Single edits to a minibinder against a Pseudomonas DUF3757 domain-containing protein

The target is a DUF3757 domain-containing protein from Pseudomonas.

Target sequence: MLKHVMCMLVLVVCMAGQAQGNQFCPDKSKIQTGTGYFQYQASGVLWQGPKVEPGEFIHAFSGAVFAPQKGDDRRSGLVEKCVYTNQRDELVVLRPCLSDVASSMSLADSLHWERENTSFDQLVYLCKENQPGNCAFNVKDNRR

Starting minibinder sequence: LRERFRRAFNSLDPAERERIARRFGYDPDYRRRDERRYAYDRIVQSLYEQLSFFAPGLLARLAA

Predicted structure:
């Protein structure tokens, strides 16, 4: 019996372009204050927060907001806000500033990002978690 | 609760309102033109929503 064509369809498994790991809002311990602003830079994203008030520090991560570029598309948009509270339970919001090579973001899981309509009939996805590691996304490498 | 928050927020000094809005990540440059009034109403509603999502304890204190 001739061994034939049991073509090992195993060759399609290597997806060479998926080497990027998941990304997250900065852990509170990594957020820098040396410029007078709450800031953190990683992976082509500058997370820019407000001016640091005297004695102010970030106490907790409260969640994140993803705004689709179009409709309800989880695969193209921005994590537009990383939301924290300070020691007085006041909001501190960090917003992304993307580099030239990083132009959009996509949600990395379906478990923690919940669909929500805002009062302006805009759709967002909310991640209401106390650990940034539960609000996973990816930053896309997007050539112009 | 939304209407009580709106009245409480509107009763703050303008500087305090701006400080809170900026901390929610609103860019002051959007406020300098004819959009100032419309942007303000949207900021107030957006603050209410985000506070209700992420800091309901703070929302309750502000609306008290």
């Amino acid at each position: 019996m001739l061994k034939h064509v049991m073509c090992m369809l195993v060759l399609v498994v290597c997806m060479a372009g998926q080497a990027q790991g998941n990304q997250f809002c900065p852990d509170k311990s990594k957020i820098q204050t040396g410029t007078g602003y709450f800031q953190y830079q990683a992976s082509g994203v500058l997370w820019q927060g407000p001016k640091v008030e005297p004695g102010e520090f970030i106490h907790a991560f409260s969640g994140a907001v993803f705004a689709p570029q179009k409709g309800d598309d989880r695969r193209s948009g921005l994590v537009e806000k990383c939301v924290y509270t300070n020691q007085r339970d006041e909001l501190v919001v960090l917003r992304p500033c993307l580099s030239d090579v990083a132009s959009s973001m996509s949600l990395a899981d379906s478990l923690h990002w919940e669909r929500e309509n805002t009062s302006f009939d805009q759709l967002v996805y909310l991640c209401k978690e106390n650990q940034p590691g539960n609000c996973a996304f990816n930053v896309k490498d997007n050539r112009r | 609760l939304r209407e009580r928050f709106r009245r409480a927020f509107n009763s703050l000094d303008p500087a305090e309102r701006e400080r809170i809005a900026r901390r929610f990540g609103y860019d002051p440059d959007y406020r300098r033109r004819d959009e100032r009034r419309y942007a303000y109403d949207r900021i107030v509603q957006s603050l209410y929503e985000q506070l209700s999502f992420f800091a309901p304890g703070l929302l309750a204190r502000l609306a008290a």

All structures and binding effects described here are computed predictions, not measurements.

1. The first round changes phenylalanine 24 to leucine in the binder's second helix, where the ring rests against the target's Leu91. The edit is predicted to enhance binding and becomes the baseline. Leucine keeps the Leu91 contact, and the binder's Tyr26 gains a hydrogen bond to the target's Lys81. A smaller hydrophobic side chain may let the helix settle more comfortably against the target's strands.

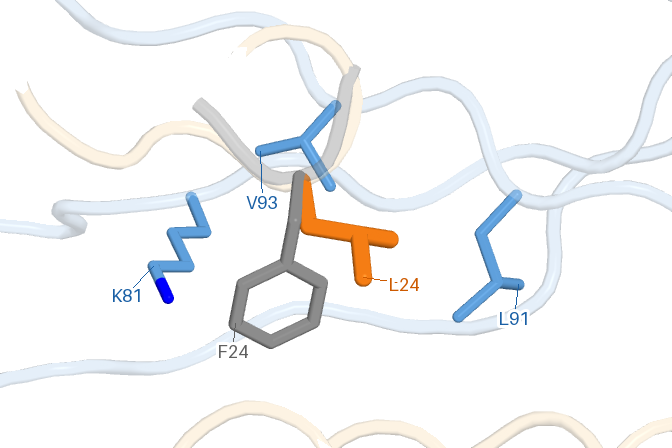
Phenylalanine 24 to leucine, with the old side chain in gray, the new one in orange and the target's Lys81, Leu91 and Val93 in blue. Throughout, dashed lines are the polar contacts of just the one model drawn; only those that persist from model to model count as bonds in the text.

2. In the binder's fifth helix, changing arginine 61 to glutamine alters a residue that forms a salt bridge with the target's Asp89. The prediction is neutral for binding, and the baseline stands. Glutamine makes no lasting target contact, while the binder's Phe54 picks up one with the target's Lys128. The salt bridge appears dispensable, perhaps because water competes for both charges.

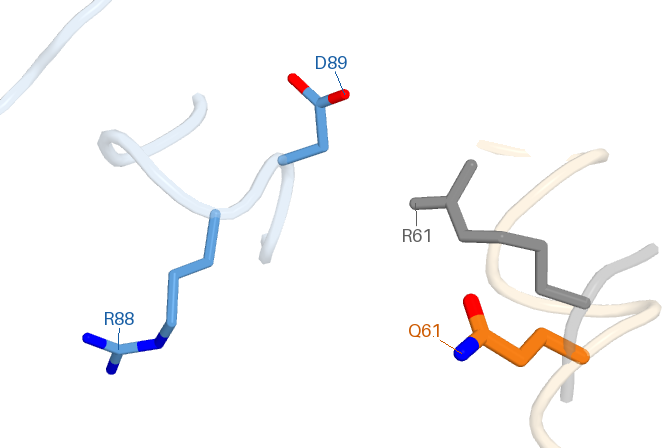
Arginine 61 to glutamine, with the target's Arg88 and Asp89.

3. Next comes arginine 23 to leucine, in the second helix. The arginine lies against the target's Pro50, forms salt bridges with Glu53 and Glu56, and hydrogen-bonds to the Lys51 backbone, while its own backbone bonds to that of Val93. Predicted binding falls below the baseline, and arginine stays. The variant cannot be placed reliably on the target. Leucine has neither charge nor side-chain hydrogen-bond donors, so it probably cannot anchor the helix beside these acidic loop residues.

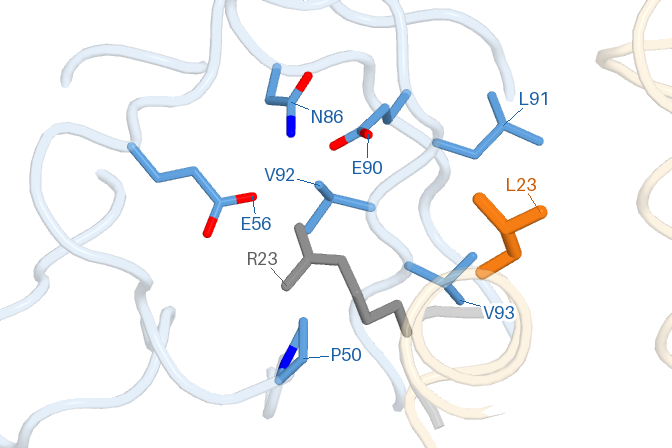
Arginine 23 to leucine, with target residues including Pro50, Glu56 and Val93.

4. The edit of leucine 58 to glutamate falls in the fifth helix, where leucine only grazes the target's Asp89 and Glu90. The modelled interaction is strengthened, and the edit is carried forward. Glutamate lies against Glu90 and hydrogen-bonds to the backbone of the target's Leu91, and the binder's Phe54 gains contact with the target's Lys128. An acid might seem ill suited to acidic neighbors, but satisfying a backbone donor on the strand plausibly outweighs the repulsion.

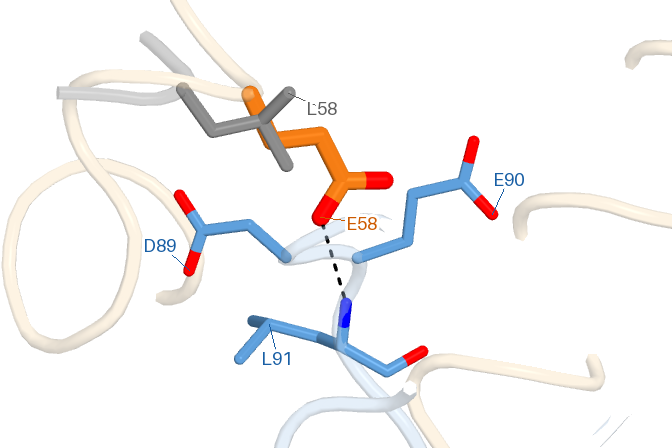
Leucine 58 to glutamate, with the target's Asp89, Glu90 and Leu91.

5. This round changes phenylalanine 54 to asparagine in the fourth helix. The ring sits among the target's Ser62, Gly63, Val65, Val83, Leu91 and Lys128. The variant is predicted to bind far worse and is dropped. Asparagine reaches only Val83 and Leu91. A short, polar side chain likely leaves much of this largely nonpolar patch uncovered.

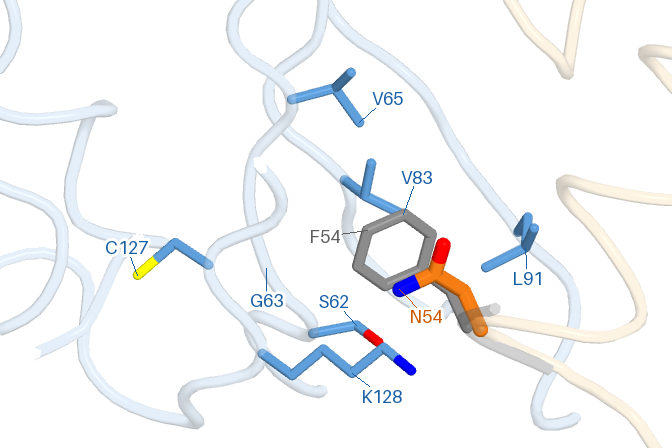
Phenylalanine 54 to asparagine, with target residues including Ser62, Gly63, Val65, Val83, Leu91 and Lys128.

6. Also in the fourth helix, changing glutamine 45 to aspartate replaces a residue that hydrogen-bonds to the target's Ser119 and leans on both it and Phe120. The edit has a neutral influence on computed binding and is not adopted. The shorter aspartate merely brushes Ser119, which suggests that glutamine's contacts with this loop contribute little by themselves.

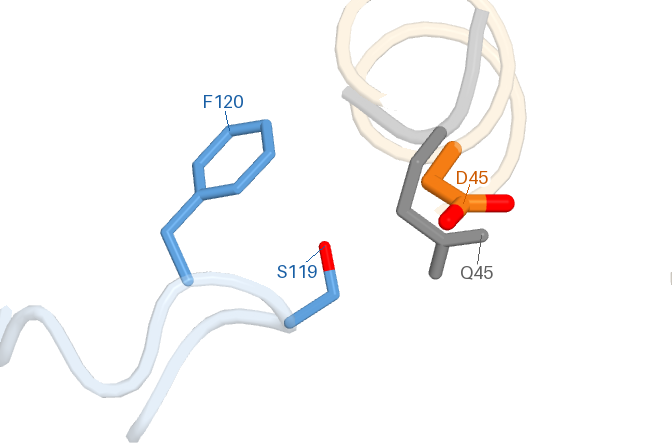
Glutamine 45 to aspartate, with the target's Ser119 and Phe120.

7. The edit of phenylalanine 54 to leucine returns to the ring that spans the target's surface from Ser62 and Gly63 to Val83 and Leu91. It is predicted to reduce binding sharply, and phenylalanine is retained. No dependable binding arrangement emerges. Taken with asparagine, this implies that hydrophobicity alone is insufficient and that the site needs the reach and flat face of the ring.

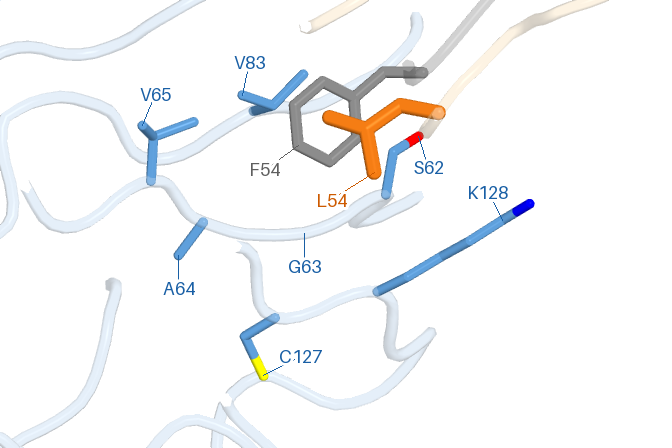
Phenylalanine 54 to leucine, with target residues including Ser62, Gly63, Val65, Val83 and Lys128.

8. Changing glutamate 49 to arginine reverses a charge in the fourth helix. Glutamate contacts the target's Thr118 and Ser119, hydrogen-bonding to the serine's side chain and backbone. The predicted verdict is neutral, so glutamate remains. Arginine keeps Thr118, forms a salt bridge with Glu116 and bonds to the Asn117 backbone. Elsewhere, the binder's Leu24 gains a backbone hydrogen bond to the target's Lys81, and its Phe53 trades the target's Glu116 for Lys128. The binder's Gln45 loses its bond to Ser119, and its Gln50 no longer rests against Lys81. Gains and losses seem to cancel.

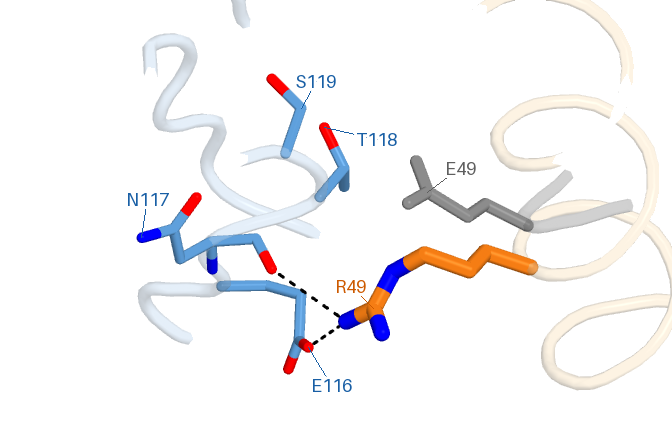
Glutamate 49 to arginine, with the target's Glu116, Asn117, Thr118 and Ser119.

9. With arginine 23 to threonine, the edit again concerns the side chain that runs past the target's Pro50 to Glu53 and Glu56. Computed binding lands far below the baseline, which is unchanged. The complex has no trustworthy predicted arrangement. Threonine is polar but, like leucine, short and uncharged, so it presumably cannot engage the glutamates; its branching near the backbone also suits a helix poorly.

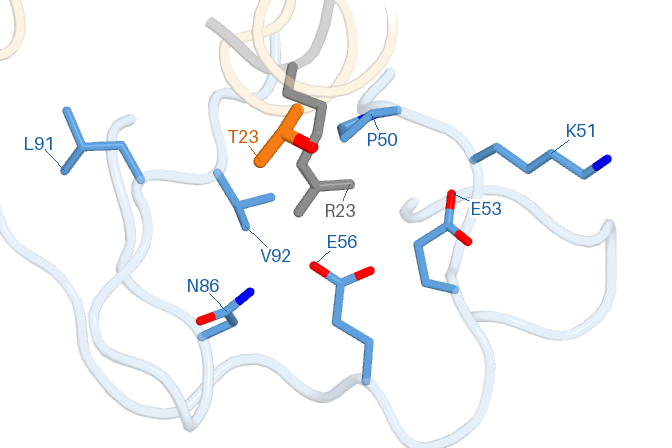
Arginine 23 to threonine, with target residues including Pro50, Lys51, Glu53 and Glu56.

10. One position earlier, changing arginine 22 to glutamine affects a residue with only glancing contact to the target's Pro50. The modelled interaction is preserved as in the baseline, and the edit is set aside. Glutamine skims Pro50 in the same way. The need for arginine at position 23 therefore seems to reflect specific partners more than the helix's overall charge.

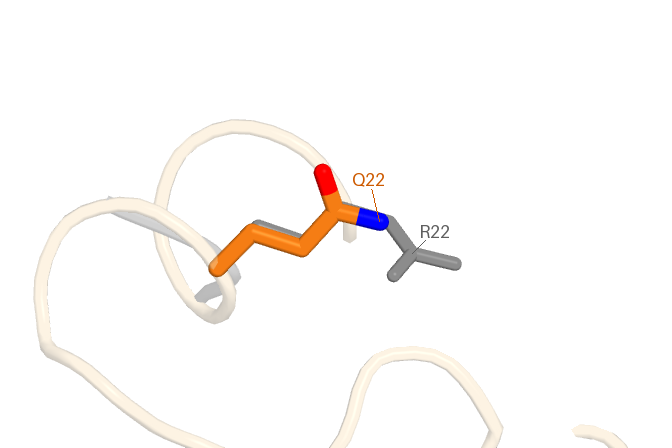
Arginine 22 to glutamine, with no target residue close enough to be drawn.

11. The edit of alanine 55 to glycine lies in the loop between the fourth and fifth helices, where alanine touches the target's Leu91. The variant is predicted to bind better and becomes the baseline. Glycine has little contact with Leu91, while the binder's Arg61 regains a salt bridge to the target's Asp89. Since that bridge seemed dispensable in round 2, the contacts do not readily explain the gain. Glycine's backbone freedom may help the loop position the adjoining helices.

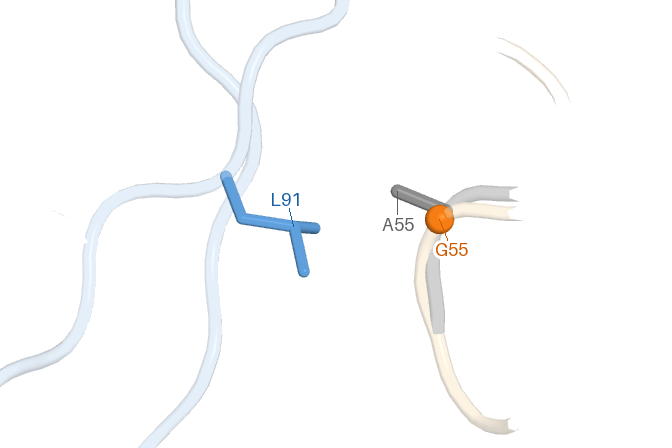
Alanine 55 to glycine, with the target's Leu91.

12. In the fourth helix, changing glutamine 50 to methionine replaces a residue that lies along the target's Lys81 and hydrogen-bonds to it. The edit strongly disfavors binding in the prediction and is discarded. Methionine turns to the target's Val83 and Leu91, and the binder shifts. Its Arg2 and Val44 now meet the target's Phe120, and its Tyr26 meets Arg95. Meanwhile, its Arg19, Arg23 and Arg42 lose their respective contacts with the target's Glu53, Pro50 and Phe120. The bond to Lys81 may help hold the binder in register.

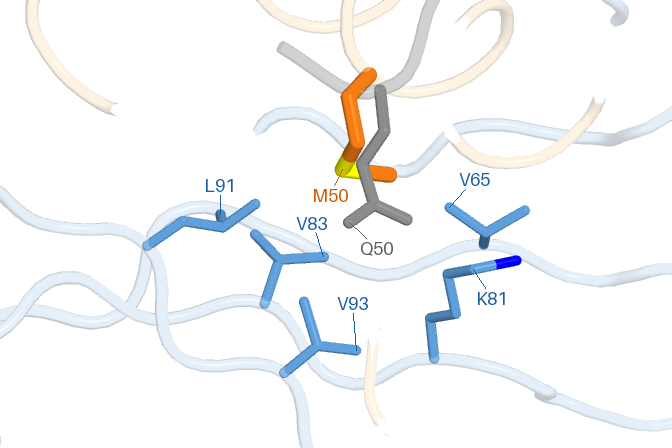
Glutamine 50 to methionine, with target residues including Lys81, Val83 and Leu91.

13. The edit of phenylalanine 53 to arginine concerns a fourth-helix ring resting on the target's Glu116 and Leu126. It is predicted to leave binding about the same, and phenylalanine stays. Arginine keeps the Leu126 contact and adds a hydrogen bond with the target's Lys128 that involves the backbone, while the binder's Glu49 loses touch with the target's Thr118. Arginine's long hydrocarbon stem probably substitutes adequately for the ring here.

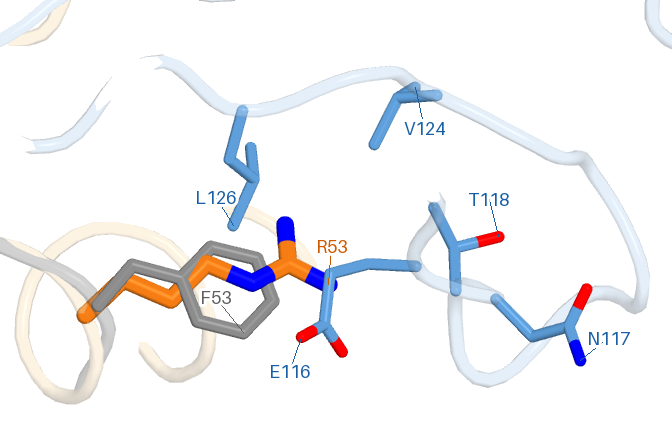
Phenylalanine 53 to arginine, with target residues including Glu116, Thr118 and Leu126.

14. Changing leucine 24 to proline alters the second-helix residue that sits against the target's Leu91. By prediction this is a heavy loss for binding, and leucine is kept. The variant finds no reliable position on the target. Proline lacks a backbone amide hydrogen and restricts the chain, so it likely distorts the helix next to the binder's Arg23 as well as giving up leucine's fit.

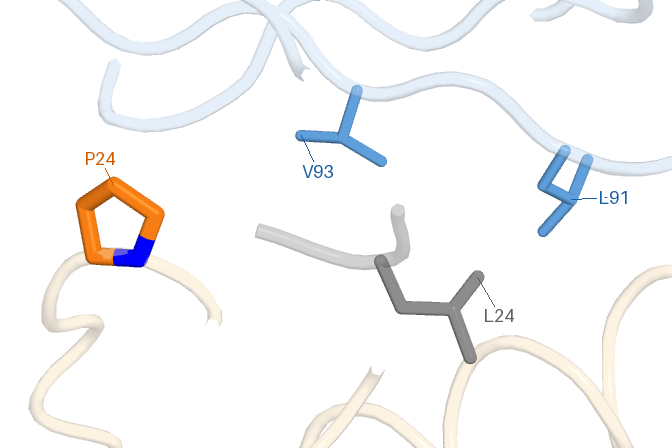
Leucine 24 to proline, laid onto the earlier design's pose, with the target's Leu91 and Val93.

15. The edit of leucine 24 to phenylalanine restores the starting residue beside the target's Leu91, now in the presence of the binder's Gly55 and Glu58. Predicted binding drops below the baseline, and leucine again stays. The ring touches the target's Leu91 and Val93, but the binder's Arg23 loses its salt bridge with the target's Glu56. In agreement with round 1, extra bulk seems to disturb how the helix sits, even though it adds contact.

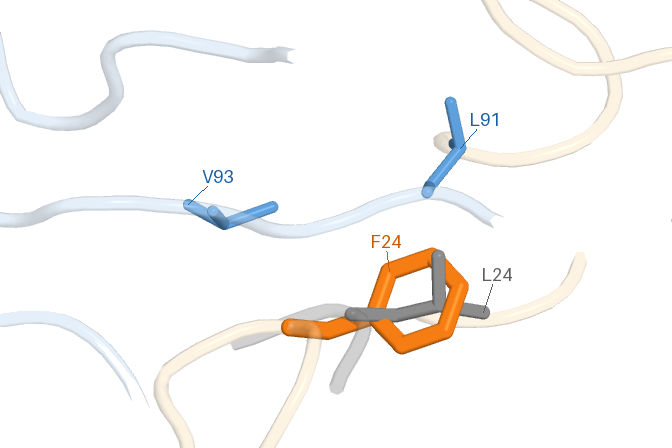
Leucine 24 to phenylalanine, with the target's Leu91 and Val93.

16. This round changes glutamine 50 to leucine, again replacing the binder's hydrogen-bond partner for the target's Lys81. The modelled interaction is severely undermined, and the edit is not kept. Leucine only skims the target's Val83, Leu91 and Val93, and the binder moves. Its Phe53 gains contact with the target's Lys128, but its Arg19 loses the bridge to Glu53, its Arg23 leaves Pro50, and its Glu49 loses the bond to the Ser119 backbone. Both nonpolar replacements thus displace the binder, which points to a need for glutamine's amide.

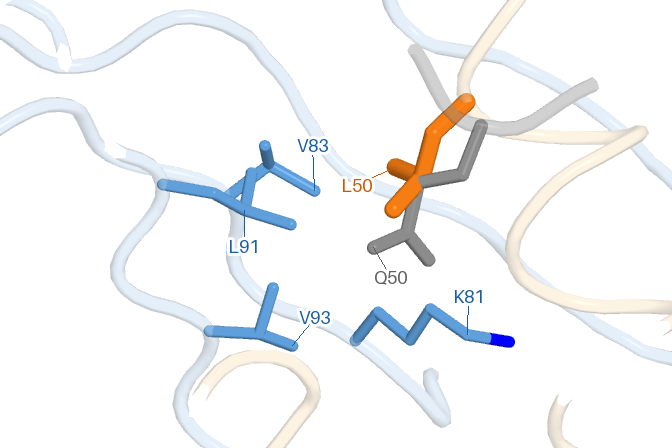
Glutamine 50 to leucine, with the target's Lys81, Val83, Leu91 and Val93.

17. Changing arginine 23 to tryptophan replaces a residue that, in this baseline, contacts the target's Pro50, forms a salt bridge with Glu56 and pairs backbones with Val93. The variant is expected to bind far worse and is dropped. Its placement on the target is uncertain. Large size evidently does not compensate, and tryptophan, threonine and leucine all lack the long, flexible, positively charged side chain this site appears to need.

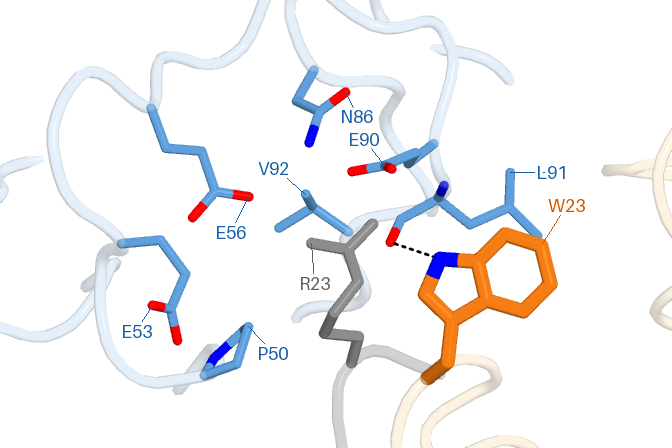
Arginine 23 to tryptophan, with target residues including Pro50, Glu53 and Glu56.

The best design is the baseline reached in round 11, combining phenylalanine 24 to leucine, leucine 58 to glutamate and alanine 55 to glycine. It is predicted to bind far better than the starting design, and its interface is modelled with confidence.

Final minibinder sequence: LRERFRRAFNSLDPAERERIARRLGYDPDYRRRDERRYAYDRIVQSLYEQLSFFGPGELARLAA

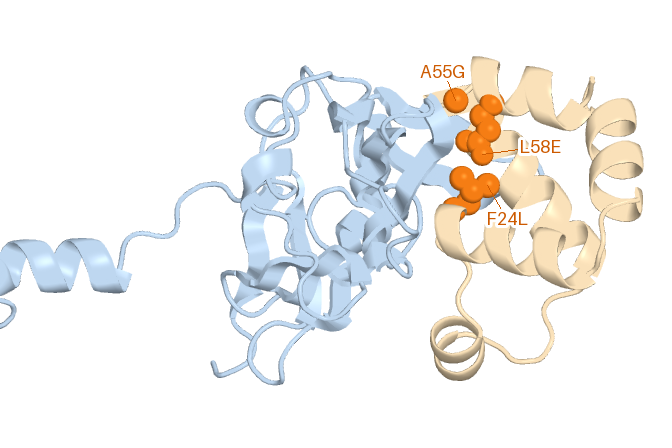
The whole final complex, with the target in pale blue, the binder in pale orange and the side chains that differ from the start as orange spheres.

The predictions favor a binder anchored by Arg23, Gln50 and Phe54. Position 23 calls for a long, positive side chain that passes the target's Pro50 to reach Glu56. Position 50 calls for a polar partner for the target's Lys81, and position 54 for an aromatic ring over the patch around its Gly63, Val65 and Val83. Around the target's Leu91, the predictions prefer a binder with leucine at 24, glycine at 55 and a glutamate at 58 that bonds to the strand's backbone.

Binder positions 22, 45, 49, 53 and 61 each tolerate the one replacement tried, without predicted gain, so an added salt bridge is not in itself an improvement. The changes predicted to be worth avoiding are uncharged residues at 23, nonpolar residues at 50, smaller nonaromatic residues at 54, and either proline or a bulky ring at 24.